Q: The target is a bacterial transcriptional repressor.

Target sequence: MLSKTDRLEKIITKIGKQGYRMTPQRMAVLKVLIDNPRHPTVEQIHAEVEKDFPMTSLATTYKMVNLLKEMGEILEIDHSNAKAHYDGISSYPHPHLICTQCHSIIDLDLPSLPDIGELPQEVAQNTGYQITHFQFNFFGICPDCQENEL

Starting binder: SNFFDYSLKEKYEMGLKVARKKIGLTKEDLEKLSDDEIKKAFKKLAQKYRGDQDLYDMILSIMLIILFVKNN

Modelled complex:
Amino acid sequence: MLSKTDRLEKIITKIGKQGYRMTPQRMAVLKVLIDNPRHPTVEQIHAEVEKDFPMTSLATTYKMVNLLKEMGEILEIDHSNAKAHYDGISSYPHPHLICTQCHSIIDLDLPSLPDIGELPQEVAQNTGYQITHFQFNFFGICPDCQENEL
Amino acid sequence: SNFFDYSLKEKYEMGLKVARKKIGLTKEDLEKLSDDEIKKAFKKLAQKYRGDQDLYDMILSIMLIILFVKNN
């Protein structure tokens, strides 16, 4: 498991090796994703970056997010009828709990859940696939939305 | 050879030198100041060099590195 500092160093190096310059705007995007325990949309990332870099376009932010996704450094969380959210890549995949009404996303950390970190290896061994990534999501209605349900 | 090639640790150490020499803030000062106070100081310095995009970008990148290390 890499510290946040080691993670930042690794990503900066990887981007540089691909021939991209690490502008302060790009570093600001990366900082938001590494520091943020929530699952931001591109618009939310852009809003945070704009606090320090008001001239940064949404398009510039989107390009950096897509680069990180293509490099496998972040995971895109898609669900219907909502904008994509992004999970900063940690050393351990975890399940998400997604409300279908308000679109909130929660990291699910229950001690009784099976260890899903071994699933890619087991799937690869049994199918012969090289597994590149996976998502494990539950979809439901959060308590707040249930309270407002008729 | 350029700022982009330096390690994160080297960039951080360069940032501490810039803070002390160009802004007058020691490492101890940076530890006491709020994030907003640090941002104001580095943004003010960067504005002096906005005609030099590489130096402007370097100063703001140093600012972000200092804030990142301070808070982690």

A: All structures and binding outcomes here are predictions drawn from a modelled interface, not measurements.

Q: The first step is Asp5Phe, at a binder loop position with no lasting target contact. What happens?

A: The design ranks better and becomes the current lead. Phe5 finds no steady partner either, so its contacts don't explain the gain. Elsewhere, binder Lys43 gains a hydrogen bond to the backbone of target Asp52, and binder Phe4 leaves target Met22.

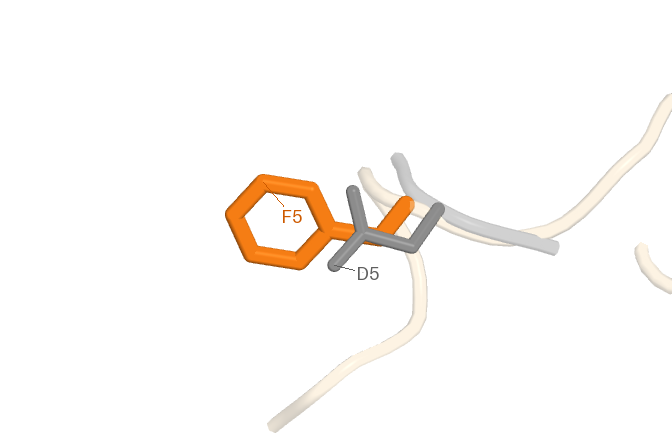
Asp5Phe, with the old side chain gray and the new one orange; target residues, blue in close-ups, are too distant to appear here. Here and below, any dashes link polar atoms that lie close in one sampled model; the discussion ignores those that don't recur across predictions.

Q: Phe68, in binder helix 4, rests against target Lys4, Thr5, Leu8, Lys31, Ile34 and Asp35. How does Phe68Tyr fare?

A: It ranks far worse. Tyr68 hydrogen-bonds to the backbone of target Lys4 but loses Lys31, Ile34 and Asp35, and binder Asn72 loses its hydrogen bond to that aspartate. Accommodating the hydroxyl probably draws the ring away from one side of its site.

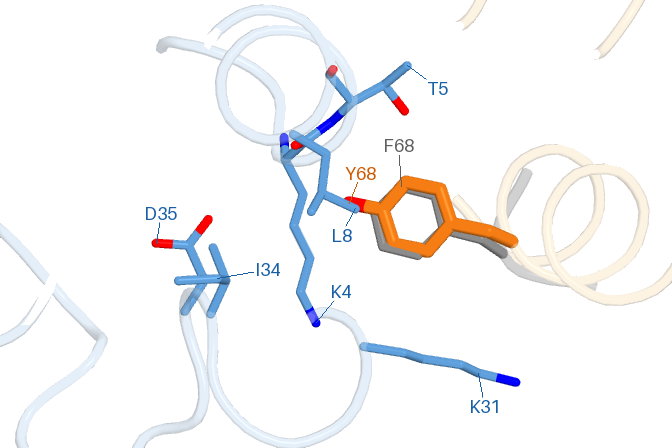
Phe68Tyr among target Lys4, Thr5, Leu8, Lys31, Ile34 and Asp35.

Q: What about Lys11Gln, in binder helix 1, where the lysine only grazes target Ile12?

A: This ranks far worse than the current lead. Gln11 has no steady target contact, and binder Phe4 shifts from target Arg21 to Met22. Such small differences leave the size of the drop unexplained.

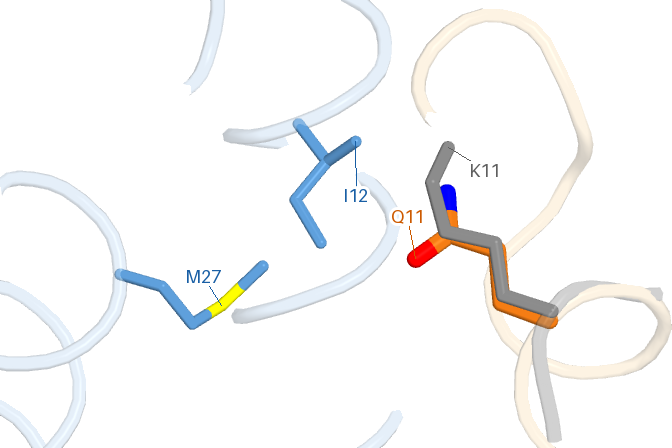
Lys11Gln near target Ile12 and Met27.

Q: Lys39, in binder helix 3, lies against target Asp52 and forms a salt bridge with it. What does Lys39Asn do?

A: The replacement ranks worse. Asn39 hydrogen-bonds to the same aspartate, but a short, neutral amide is probably a poor substitute for lysine's reach and positive charge. The bond between binder Asn72 and target Asp35 also disappears.

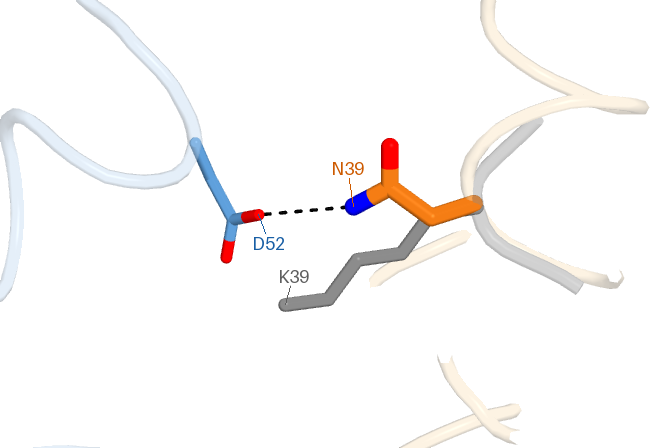
Lys39Asn beside target Asp52.

Q: Binder Leu8, in helix 1, touches target Thr5, Leu8 and Glu9, and its backbone hydrogen-bonds to that glutamate. How does Leu8Lys compare?

A: It ranks far worse. The lysine adds a hydrogen bond to target Thr5 and a salt bridge with Asp6, yet gives up the target's Leu8. The new polar links apparently cannot repay the loss of nonpolar packing between the leucines.

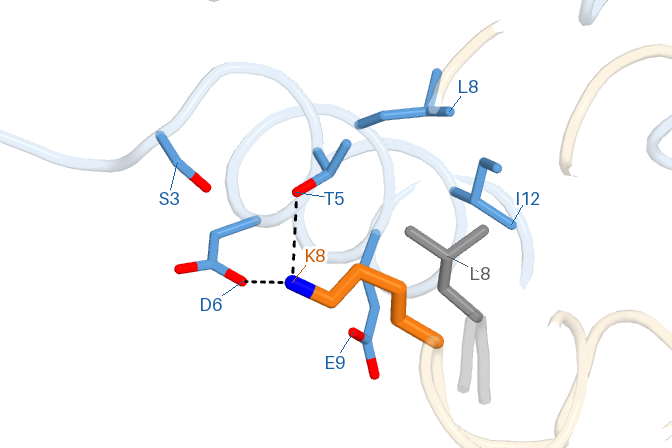
Leu8Lys with target Ser3, Thr5, Asp6, Leu8, Glu9 and Ile12.

Q: And Leu8His, replacing that same leucine beside target Thr5, Leu8 and Glu9?

A: Histidine also ranks far worse. It keeps target Thr5 and Glu9, including the backbone hydrogen bond, but misses the target's Leu8. Both polar replacements lose this contact, which suggests that the position needs a hydrophobic side chain.

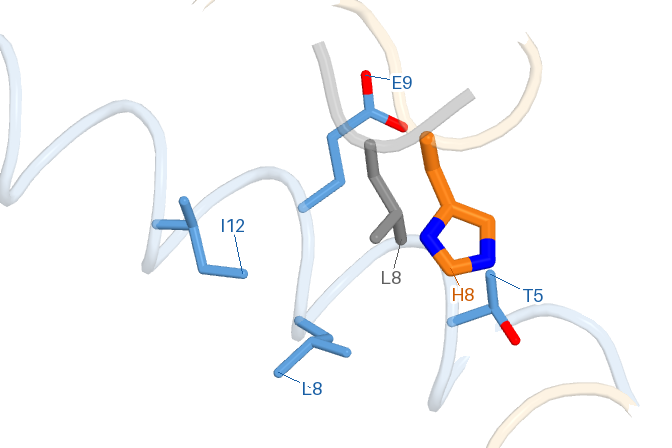
Leu8His with target Thr5, Leu8, Glu9 and Ile12.

Q: Ser61, in binder helix 4, just brushes target Met22, Thr23 and Pro24. What comes of Ser61Leu?

A: It ranks better and joins Phe5 in the current lead. Leu61 settles against those residues and reaches target Met27, likely filling a largely nonpolar space that serine leaves open. Binder Ile65 loses its contact with that methionine, while binder Phe4 gains target Ile12 and Gly16.

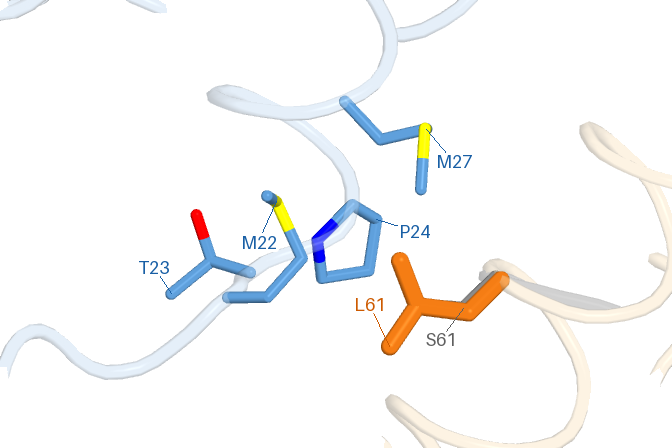
Ser61Leu facing target Met22, Thr23, Pro24 and Met27.

Q: With binder Leu61 now against target Met22, Thr23, Pro24 and Met27, what does Leu61Phe give?

A: A design that ranks worse. The ring retains the methionines but loses target Thr23 and Pro24. Hydrophobicity alone seems insufficient here, and a branched side chain probably fits this surface more closely than a broad, flat one.

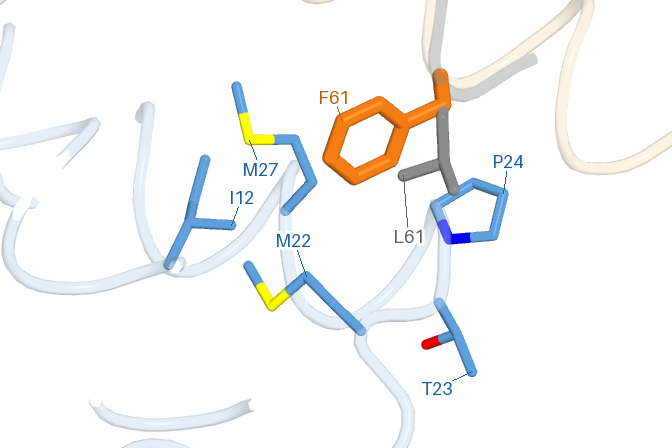
Leu61Phe with target Ile12, Met22, Thr23, Pro24 and Met27.

Q: The next step is Phe3Val. This binder loop phenylalanine contacts target Ile12, Met22 and Met27.

A: Valine ranks worse. It holds no steady contact with the target, presumably because it is too short to reach the hydrophobic patch that the ring covers.

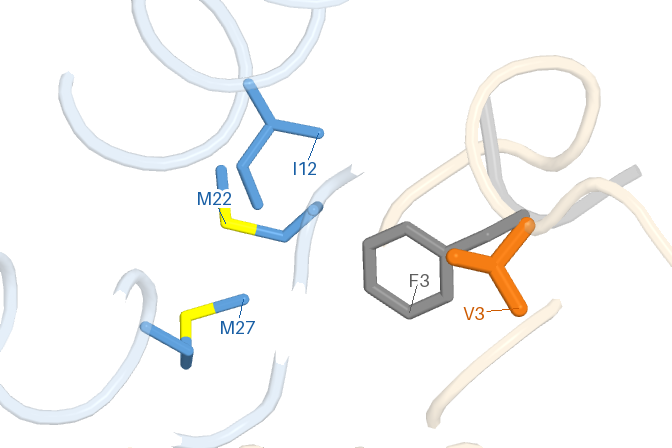
Phe3Val near target Ile12, Met22 and Met27.

Q: Asn72, at the binder's C-terminus, touches target Lys4 and hydrogen-bonds to Asp35. How does Asn72Trp turn out?

A: The result ranks far worse. Trp72 lies against target Lys4, Thr5 and Leu8, and the hydrogen bond is gone. Binder Phe68, which uses the same surface, loses target Lys4 and picks up Met27. The bulky indole may both remove a useful polar link and crowd its neighbor.

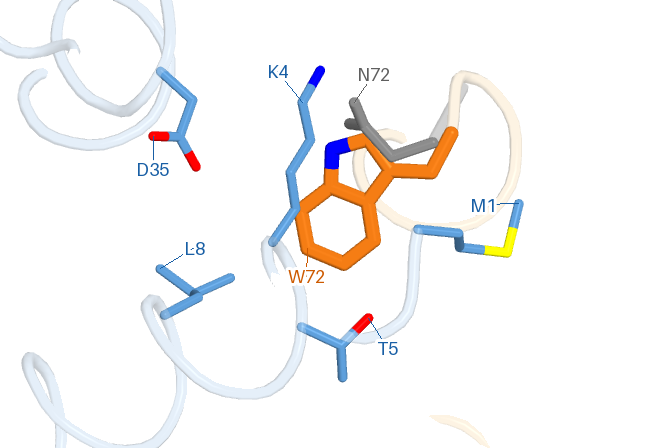
Asn72Trp with target Met1, Lys4, Thr5, Leu8 and Asp35.

Q: Leu64, in binder helix 4, sits against target Pro24, Met27 and Phe53. What about Leu64Val?

A: That ranks worse. Val64 still meets target Met27 and Phe53 but no longer Pro24, and contacts around the binder's N-terminus rearrange. Shorter reach is a likely cause, and valine's lower preference for helices may contribute.

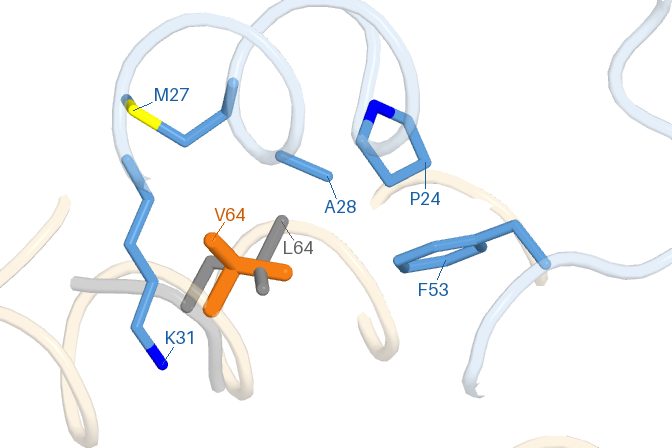
Leu64Val with target Pro24, Met27, Ala28, Lys31 and Phe53.

Q: Leu61Glu returns to the binder leucine that covers target Met22, Thr23, Pro24 and Met27. Where does it land?

A: It ranks far worse than the current lead. Like phenylalanine, glutamate keeps only the methionines, and it also brings a charge to a mostly nonpolar patch. The cost of stripping water from that carboxylate could explain the larger drop. Binder Phe4 also loses target Ile12 and Gly16.

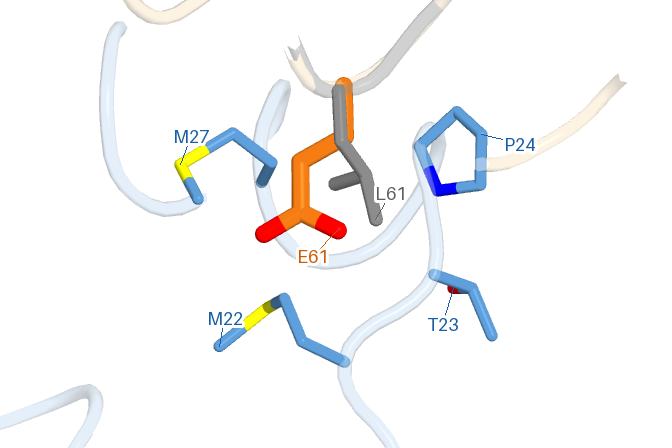
Leu61Glu facing target Met22, Thr23, Pro24 and Met27.

Q: Lys43, in binder helix 3, leans on target Asp52, with a salt bridge to its side chain and a hydrogen bond to its backbone. What does Lys43Glu do?

A: It ranks about the same, so the current lead stays. Those interactions vanish, and Glu43 places a negative charge near the aspartate. Tolerance of this reversal suggests that the lysine contributes little overall, perhaps because water screens the charges.

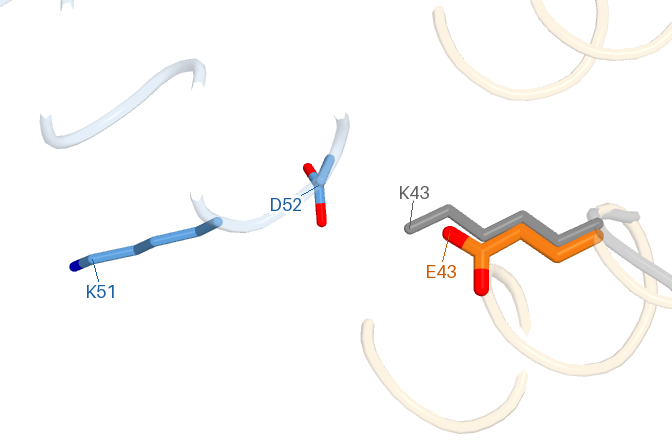
Lys43Glu beside target Lys51 and Asp52.

Q: Binder loop residue Phe4 spreads across target Ile12, Ile15, Gly16, Tyr20, Arg21 and Met22. How does Phe4Met fare?

A: The ranking is essentially unchanged, and Phe4 is kept. Met4 touches only target Met22, so the contacts don't account for the tie. A broad footprint in a model need not mean that a residue is essential.

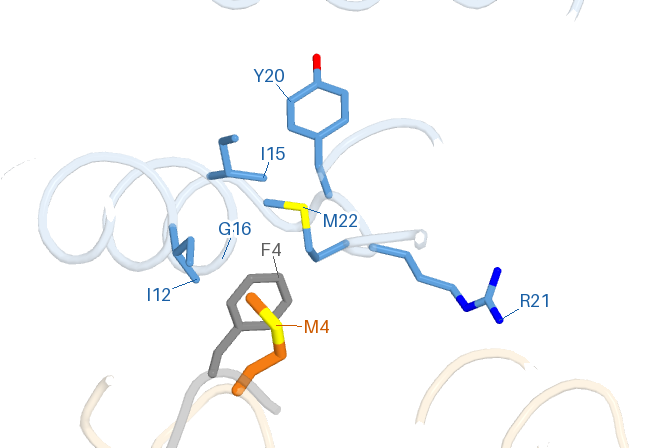
Phe4Met with target Ile12, Ile15, Gly16, Tyr20, Arg21 and Met22.

Q: What about Phe68Leu? The binder's ring still spans target Lys4, Thr5, Leu8, Lys31, Ile34 and Asp35.

A: Leucine ranks worse. It keeps target Leu8 and Lys31 and adds Met27, but loses the rest. Although hydrophobic, it seems too small to bridge these target helices as fully as phenylalanine does.

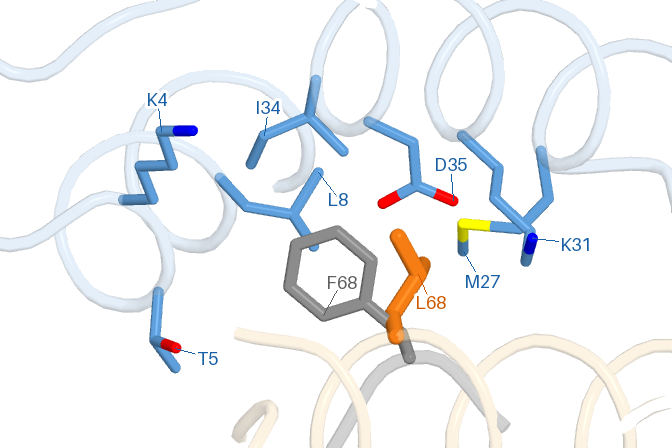
Phe68Leu among target Lys4, Thr5, Leu8, Met27, Lys31, Ile34 and Asp35.

Q: Lys43Phe replaces the binder lysine that salt-bridges and hydrogen-bonds to target Asp52. What is the outcome?

A: This design ranks better and becomes the current lead. Phe43 gives up the polar bonds, stays against target Asp52 and reaches Phe53. Since glutamate at this position makes little difference, the gain probably comes from the new aromatic packing more than from removing the positive charge.

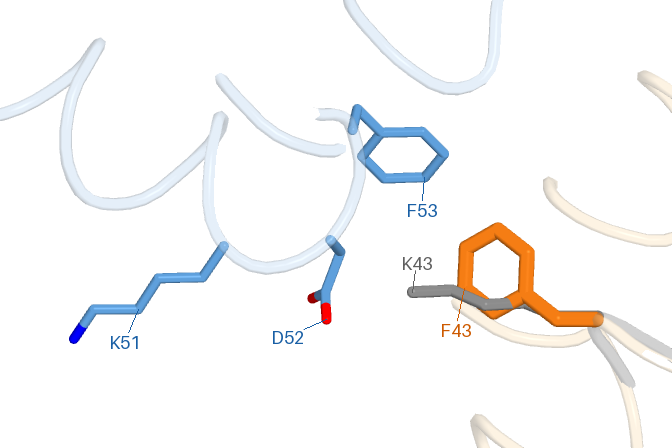
Lys43Phe beside target Lys51, Asp52 and Phe53.

Q: How does Leu8Lys do on this new lead? The binder leucine still touches target Thr5, Leu8 and Glu9, with its backbone bonded to the glutamate.

A: It ranks worse. Lysine again forms a hydrogen bond to target Thr5 and a salt bridge with Asp6, and again loses the target's Leu8. This time the backbone hydrogen bond goes too. The repeated result supports a need for nonpolar packing here.

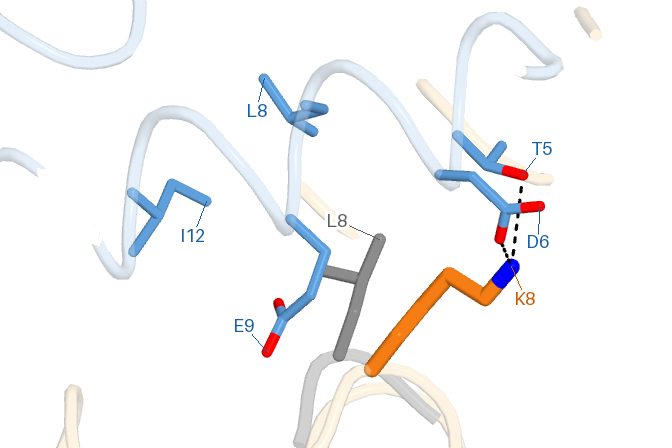
Leu8Lys with target Thr5, Asp6, Leu8, Glu9 and Ile12.

Q: Which design is best overall?

A: The one carrying Asp5Phe + Lys43Phe + Ser61Leu. It ranks far better than the start, and its interface is predicted with confidence.

Final binder: SNFFFYSLKEKYEMGLKVARKKIGLTKEDLEKLSDDEIKKAFFKLAQKYRGDQDLYDMILLIMLIILFVKNN

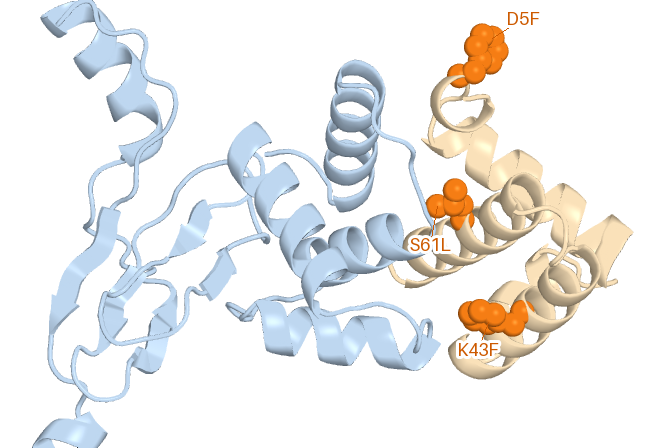
The final complex, with the target pale blue, the binder pale orange and the side chains that differ from the start as orange spheres.

Q: What does this target want from a binder?

A: The predictions favor well-fitted hydrophobic side chains. On binder helix 4, leucines at 61 and 64 cover the patch around target Pro24 and Met27, while phenylalanine at 68 bridges from target Leu8 to Ile34. Near the binder's N-terminus, Phe3 reaches target Ile12, Met22 and Met27, and Leu8 meets the target's own Leu8. Phenylalanine is also favored at binder position 43, beside target Phe53, and at 5, for no evident reason.

Among polar contacts, the predictions favor keeping binder Lys39 with target Asp52 and binder Asn72 with target Asp35. Binder Asp54 and Asp57 form salt bridges with target Arg21 in the final model, though no step tests them. Binder Lys11 is preferred over glutamine despite its scant contact, whereas position 4 tolerates methionine.

The binder replacements to avoid are polar or charged side chains at 8, glutamate or phenylalanine at 61, smaller residues at 3, 64 and 68, tyrosine at 68 and tryptophan at 72. In these models, a new hydrogen bond or salt bridge does not make up for lost hydrophobic fit.